Antibody Fv variants against a plasmid maintenance system killer protein

Target, the plasmid maintenance system killer protein from Bacilli: MKLIYTNKTVKKQCTELRQAKKDFSDKIAVKLHQLINFLEAANSLASVTAFPKYHFHQLKGKRQGQFALDIDGRKSSYRLIVGFRDEDLEKVFPSPVEIEILKIEEVSNHYE

Starting Fv: VH: QITLKESGPTLVKPTQTLTLTCTVSGFSLTLFPVHWIRQPPGKALEWLGVIWPSGETDYNAAFMSRLTITKDNSKNQVVLTMNNMDPVDTATYYCARPTGLTPSFVYWGQGTLVTVSS VL: DIQMTQSPSSLSASVGDRVTITCKASQDNNQYVAWYQQKPGKAPKLLIYDDDKRQTGVPDRFSGSGYGTDFTFTISSLQPEDIATYFCQQKYGNGYTFGQGTKLEIK

Numbering is sequential along each chain. Antibody residues are marked VH or VL, and unmarked residues belong to the target. All structures and binding outcomes here came from a prediction model, and none was measured.

The site had three parts. CDR-H2 lay against the target loop carrying Gly61, Lys62 and Gln64. CDR-H1 and CDR-H3 together covered helical Asp86 and Leu89 and the strand residue Lys103. VL met the stretch from Thr6 to Lys12, where VL Asp51 formed a salt bridge with Lys8.

1. VL Y32F removed the hydroxyl from a CDR-L1 ring that rested against Thr6, Asn7 and Lys8. Predicted binding was weaker, and the starting Fv remained the running best. The mutant could not be placed reliably on the target. The hydroxyl may suit this polar patch, although no specific hydrogen bond accounted for its value.

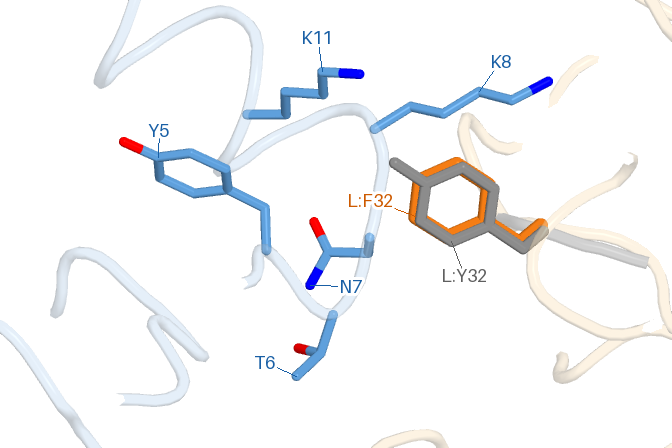
VL Y32F beside Thr6, Asn7 and Lys8, with the old side chain gray, the new one orange and target residues blue. Dashes in these pictures mark polar contacts in a single prediction; the text follows the consensus of the predictions, so the two can differ.

2. VH W52Y/G100L changed a CDR-H2 tryptophan lying against Lys62 and a CDR-H3 glycine whose backbone hydrogen-bonded to Asp86 and Lys103. Computed binding went up sharply, making this the running best. VH Tyr52 still met Lys62, while VH Leu100 kept the backbone bonds and added side-chain contact with Asp86 and Leu89. Nearby, VH Leu31 reached Leu89 and Glu90 as VH Phe32 left Leu89. Extra nonpolar burial probably helped, though this mutant alone could not apportion the credit.

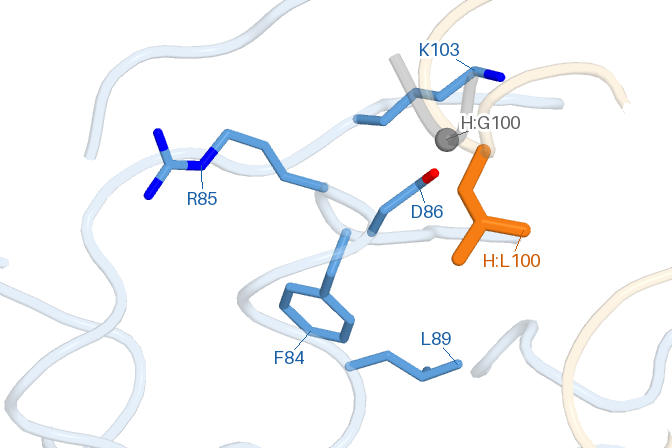
VH G100L with Asp86, Leu89 and Lys103.

3. VH P53F/VL N30S replaced a proline touching Gln64 and an asparagine that lay against Lys8, bonded to it backbone to backbone, and hydrogen-bonded to Thr9. Predicted affinity decreased greatly, and no dependable binding geometry emerged. Phenylalanine may have crowded or reshaped CDR-H2, but the serine could also have contributed.

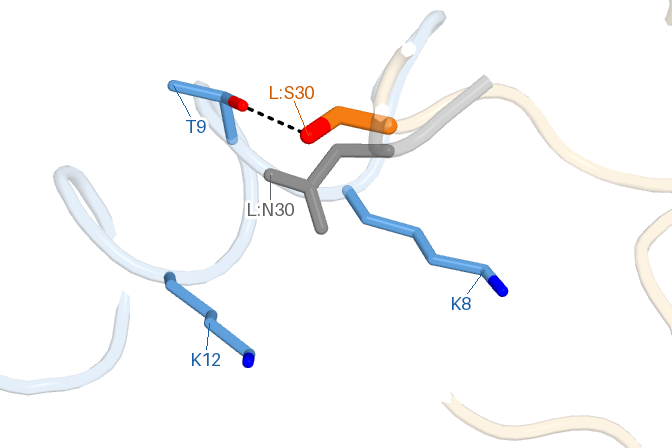
VL N30S near Lys8, Thr9 and Lys12.

4. VH Y52R/VL N30D put charges in place of the ring against Lys62 and the asparagine beside Lys8 and Thr9. Predicted binding was much weaker. VL Asp30 held on to Lys8 and formed a salt bridge with Lys12, but VH Arg52 found no stable partner, and the bridge from VH Asp58 to Lys62 disappeared. Repulsion between arginine and Lys62 is a plausible cause, though neither edit was tested alone.

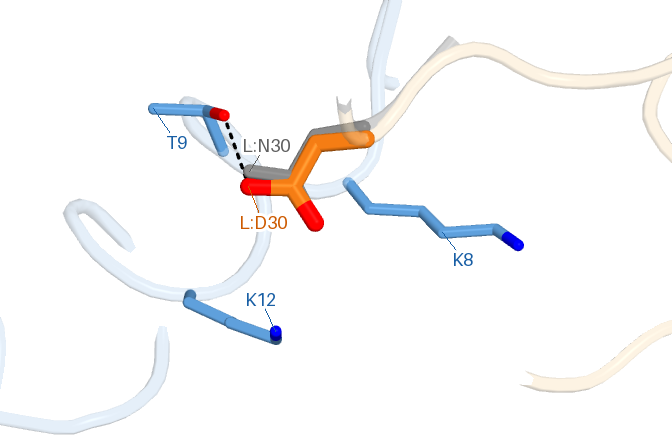
VL N30D near Lys8, Thr9 and Lys12.

5. VH L100G took away the side chain touching Asp86 and Leu89. Computed binding went down, so the leucine stayed. Glycine preserved the backbone bonds to Asp86 and Lys103, and VH Phe32 returned to Leu89, but VH Leu31 lost Glu90 and VH Leu101 lost its backbone bond to Lys103. This reversion isolated a contribution from leucine, probably through both its own packing and the positioning of its neighbours.

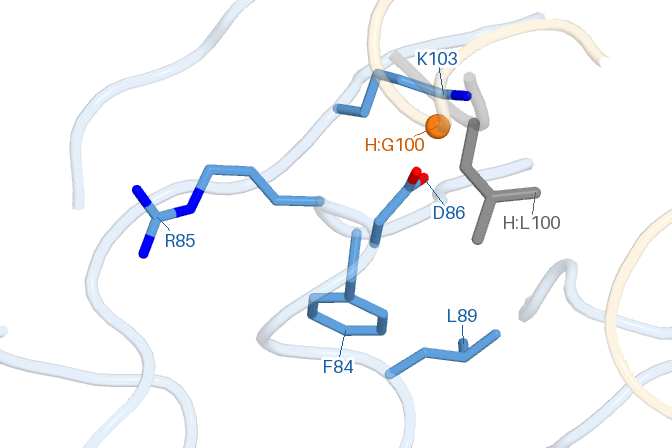
VH L100G with Asp86, Leu89 and Lys103.

6. VH Y52W/T99P exchanged the tyrosine against Lys62 for the original tryptophan and replaced a threonine that only grazed Asp86. Predicted affinity was essentially unchanged, and neither edit was kept. Tryptophan lay against Lys62 and the proline stayed peripheral. VH Leu101 traded its Lys103 bond for contact with Gln66, Gly83 and Glu105. Either aromatic seemed acceptable at VH 52, unless the proline masked a difference.

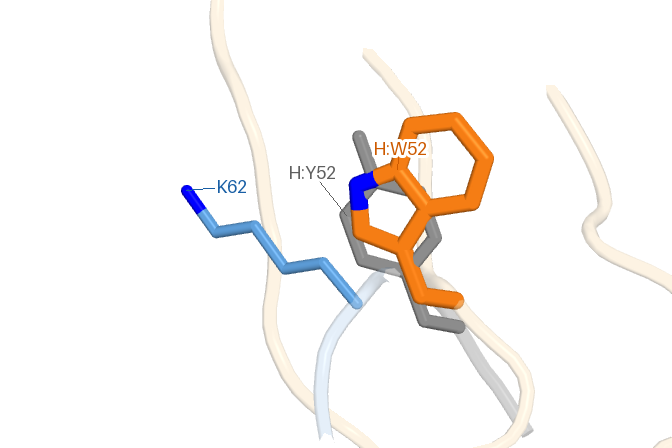
VH Y52W beside Lys62.

7. VH Y52T/L100K replaced both the ring on Lys62 and the leucine on Asp86 and Leu89. Computed binding went down steeply, leaving a complex too uncertain for contacts to be read. Threonine may be too short to cover the Lys62 side chain, and a new lysine may sit poorly near Leu89 and Lys103.

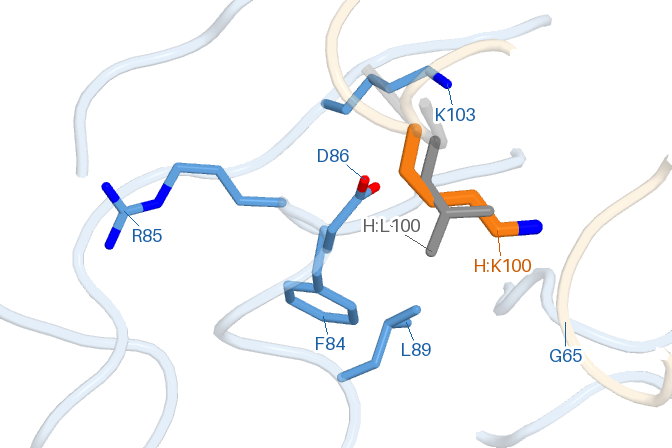
VH L100K with Asp86, Leu89 and Lys103.

8. VH P98L/VL N30G changed a CDR-H3 proline with no persistent target contact and the asparagine touching Lys8 and Thr9. Predicted binding was stronger, and both edits entered the running best. VL Gly30 made main-chain hydrogen bonds with the backbones of both Lys8 and Thr9, while VH Leu98 still had no lasting partner. Glycine may have let the backbones fit together better, but an indirect effect of leucine on CDR-H3 was also possible.

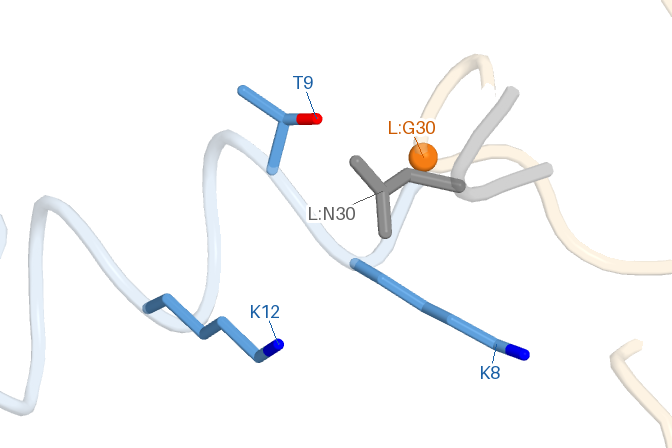
VL N30G near Lys8, Thr9 and Lys12.

9. VH P53V put a branched side chain in place of the proline against Gln64. Predicted affinity decreased. Valine also touched Gln64, so the contacts did not explain the loss. Proline's constrained backbone may help hold CDR-H2 in shape.

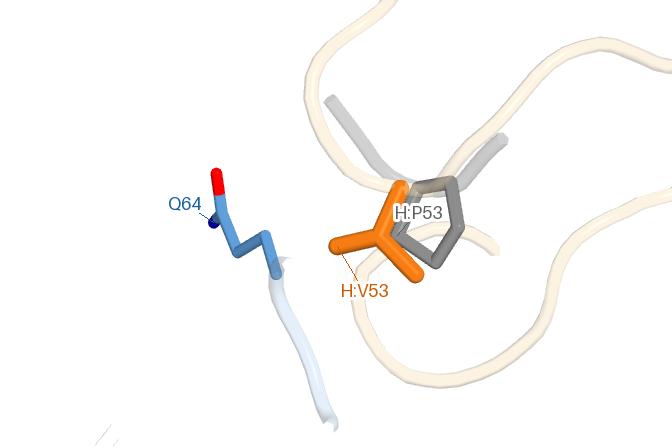
VH P53V beside Gln64.

10. VH S54N enlarged a CDR-H2 serine that sat against Gly61 and hydrogen-bonded to its backbone. The result was weaker predicted binding. Asparagine kept both interactions, but VH Glu56 lost contact with Gly61, as did VH Leu101 with Lys103. The larger amide may have shifted the fit of the surrounding loops.

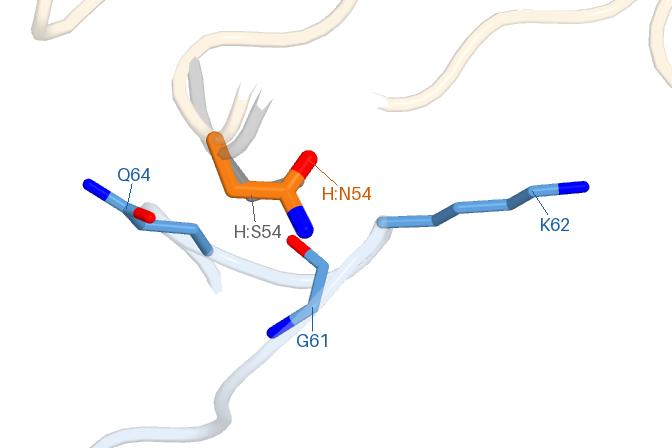
VH S54N with Gly61, Lys62 and Gln64.

11. VH P103N replaced a CDR-H3 proline that only brushed Thr6. Computed binding went up, and this mutant became the running best. Asparagine was just as marginal at Thr6, but VH Leu100 now also reached Phe84 and Arg85, and VH Leu101 exchanged packing against Lys103 for a backbone hydrogen bond to it. Removing the proline probably let the loop settle more favorably.

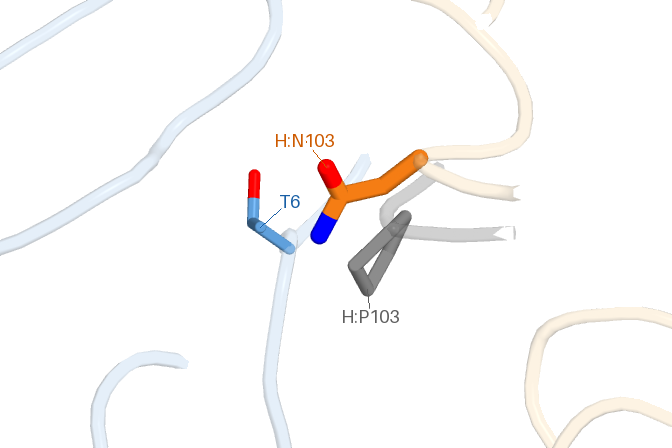
VH P103N beside Thr6.

12. VH N103T altered the same position, where asparagine scarcely reached Thr6. Predicted binding held about level, and asparagine was retained. Threonine nestled against Thr6 and hydrogen-bonded to Lys103, while VH Thr30 lost its backbone bond to Gln64. The local gain and the distant loss may have cancelled.

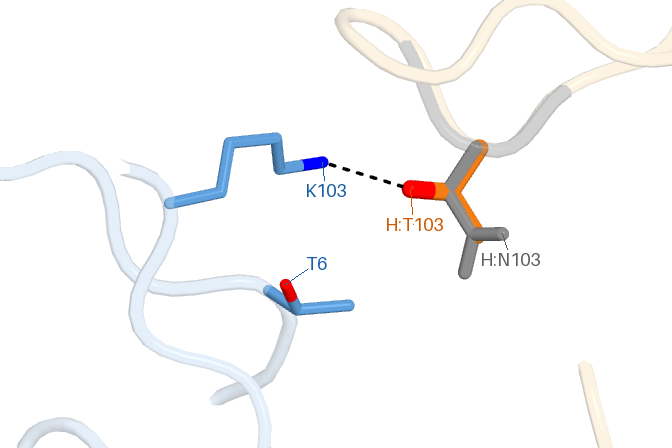
VH N103T with target Thr6 and Lys103.

13. VH L100K/VL D50I changed the leucine contacting Phe84, Arg85, Asp86 and Leu89, along with a CDR-L2 aspartate at the edge of Tyr5. A large decrease in predicted affinity followed. VH Lys100 kept only its Leu89 contact and the backbone bond to Asp86, and neither it nor VH Leu101 bonded to Lys103. VL Ile50 made no consistent contact. Lysine seemed a poor fit despite the nearby acid, although the VL edit may share the blame.

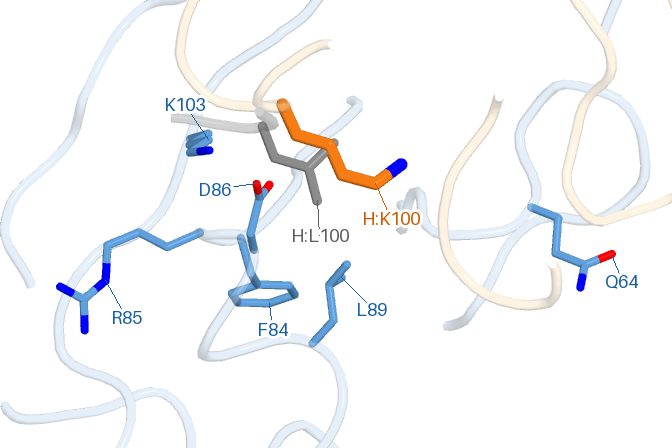
VH L100K with Phe84, Arg85, Asp86, Leu89 and Lys103.

14. VH P53L/VL Y32Q replaced the proline on Gln64 and the tyrosine across Thr6, Asn7 and Lys8. Predicted binding was far weaker, with no trustworthy placement of the Fv. Single edits at each position had already done harm, so the loss of loop constraint and of the flat ring may both have mattered.

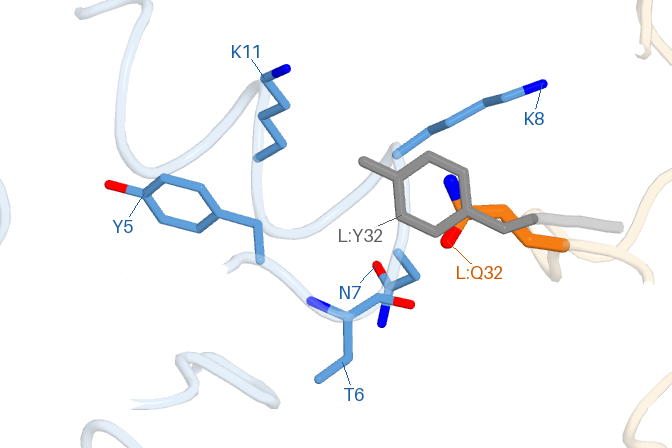
VL Y32Q beside Thr6, Asn7 and Lys8.

15. VH R97Q/VL Y32G neutralized the CDR-H3 arginine paired with Asp86 and removed the same tyrosine from Thr6, Asn7 and Lys8. Computed binding went down a long way, and the bound arrangement was uncertain. Glutamine cannot form a salt bridge and glycine offers no ring surface, so either edit or both could have been responsible.

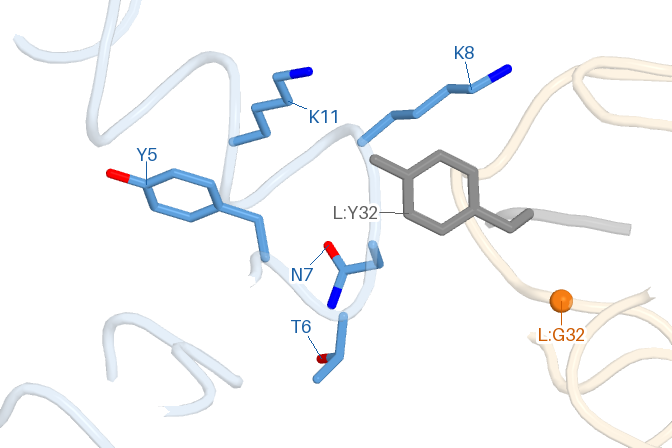
VL Y32G beside Thr6, Asn7 and Lys8.

The best design overall was mutant 11, carrying VH W52Y/P98L/G100L/P103N and VL N30G. Its predicted binding was far stronger than that of the starting Fv, and its interface was modelled with confidence.

Final Fv: VH: QITLKESGPTLVKPTQTLTLTCTVSGFSLTLFPVHWIRQPPGKALEWLGVIYPSGETDYNAAFMSRLTITKDNSKNQVVLTMNNMDPVDTATYYCARLTLLTNSFVYWGQGTLVTVSS VL: DIQMTQSPSSLSASVGDRVTITCKASQDNGQYVAWYQQKPGKAPKLLIYDDDKRQTGVPDRFSGSGYGTDFTFTISSLQPEDIATYFCQQKYGNGYTFGQGTKLEIK

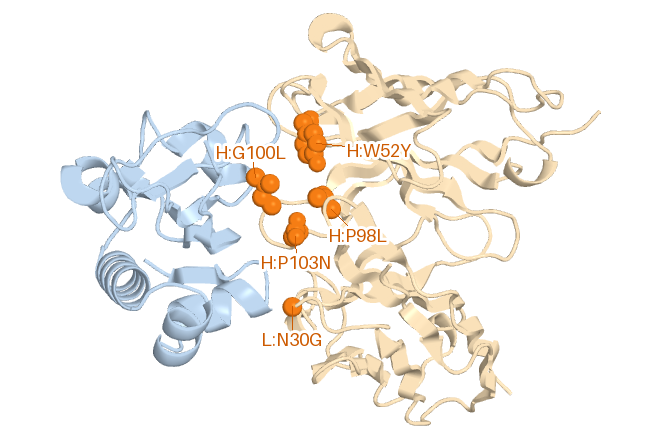
The whole final complex, with the target pale blue, the Fv pale orange and side chains that differ from the start as orange spheres.

For this target, the predictions favor leucine at VH 100, covering Phe84 through Asp86 and Leu89 while its backbone bonds to Asp86 and Lys103. Behind it, they prefer asparagine or threonine to proline at VH 103. Against the Gly61 to Gln64 loop, they favor an aromatic at VH 52, proline at VH 53 and a small serine at VH 54. The Thr6 to Thr9 stretch is best served by VL Tyr32, hydroxyl included, and by backbone pairing from VL Gly30, whose benefit was seen only together with VH Leu98.

The favored design also matches charges, pairing VH Asp58 with Lys62, VH Arg97 with Asp86 and VL Asp51 with Lys8, though none of these bridges was tested in isolation. The predictions argue against replacing VL Tyr32 or VH Pro53, enlarging VH Ser54 or stripping the side chain from VH 100. On the evidence of paired edits, they also disfavor a positive charge at VH 52 or VH 100.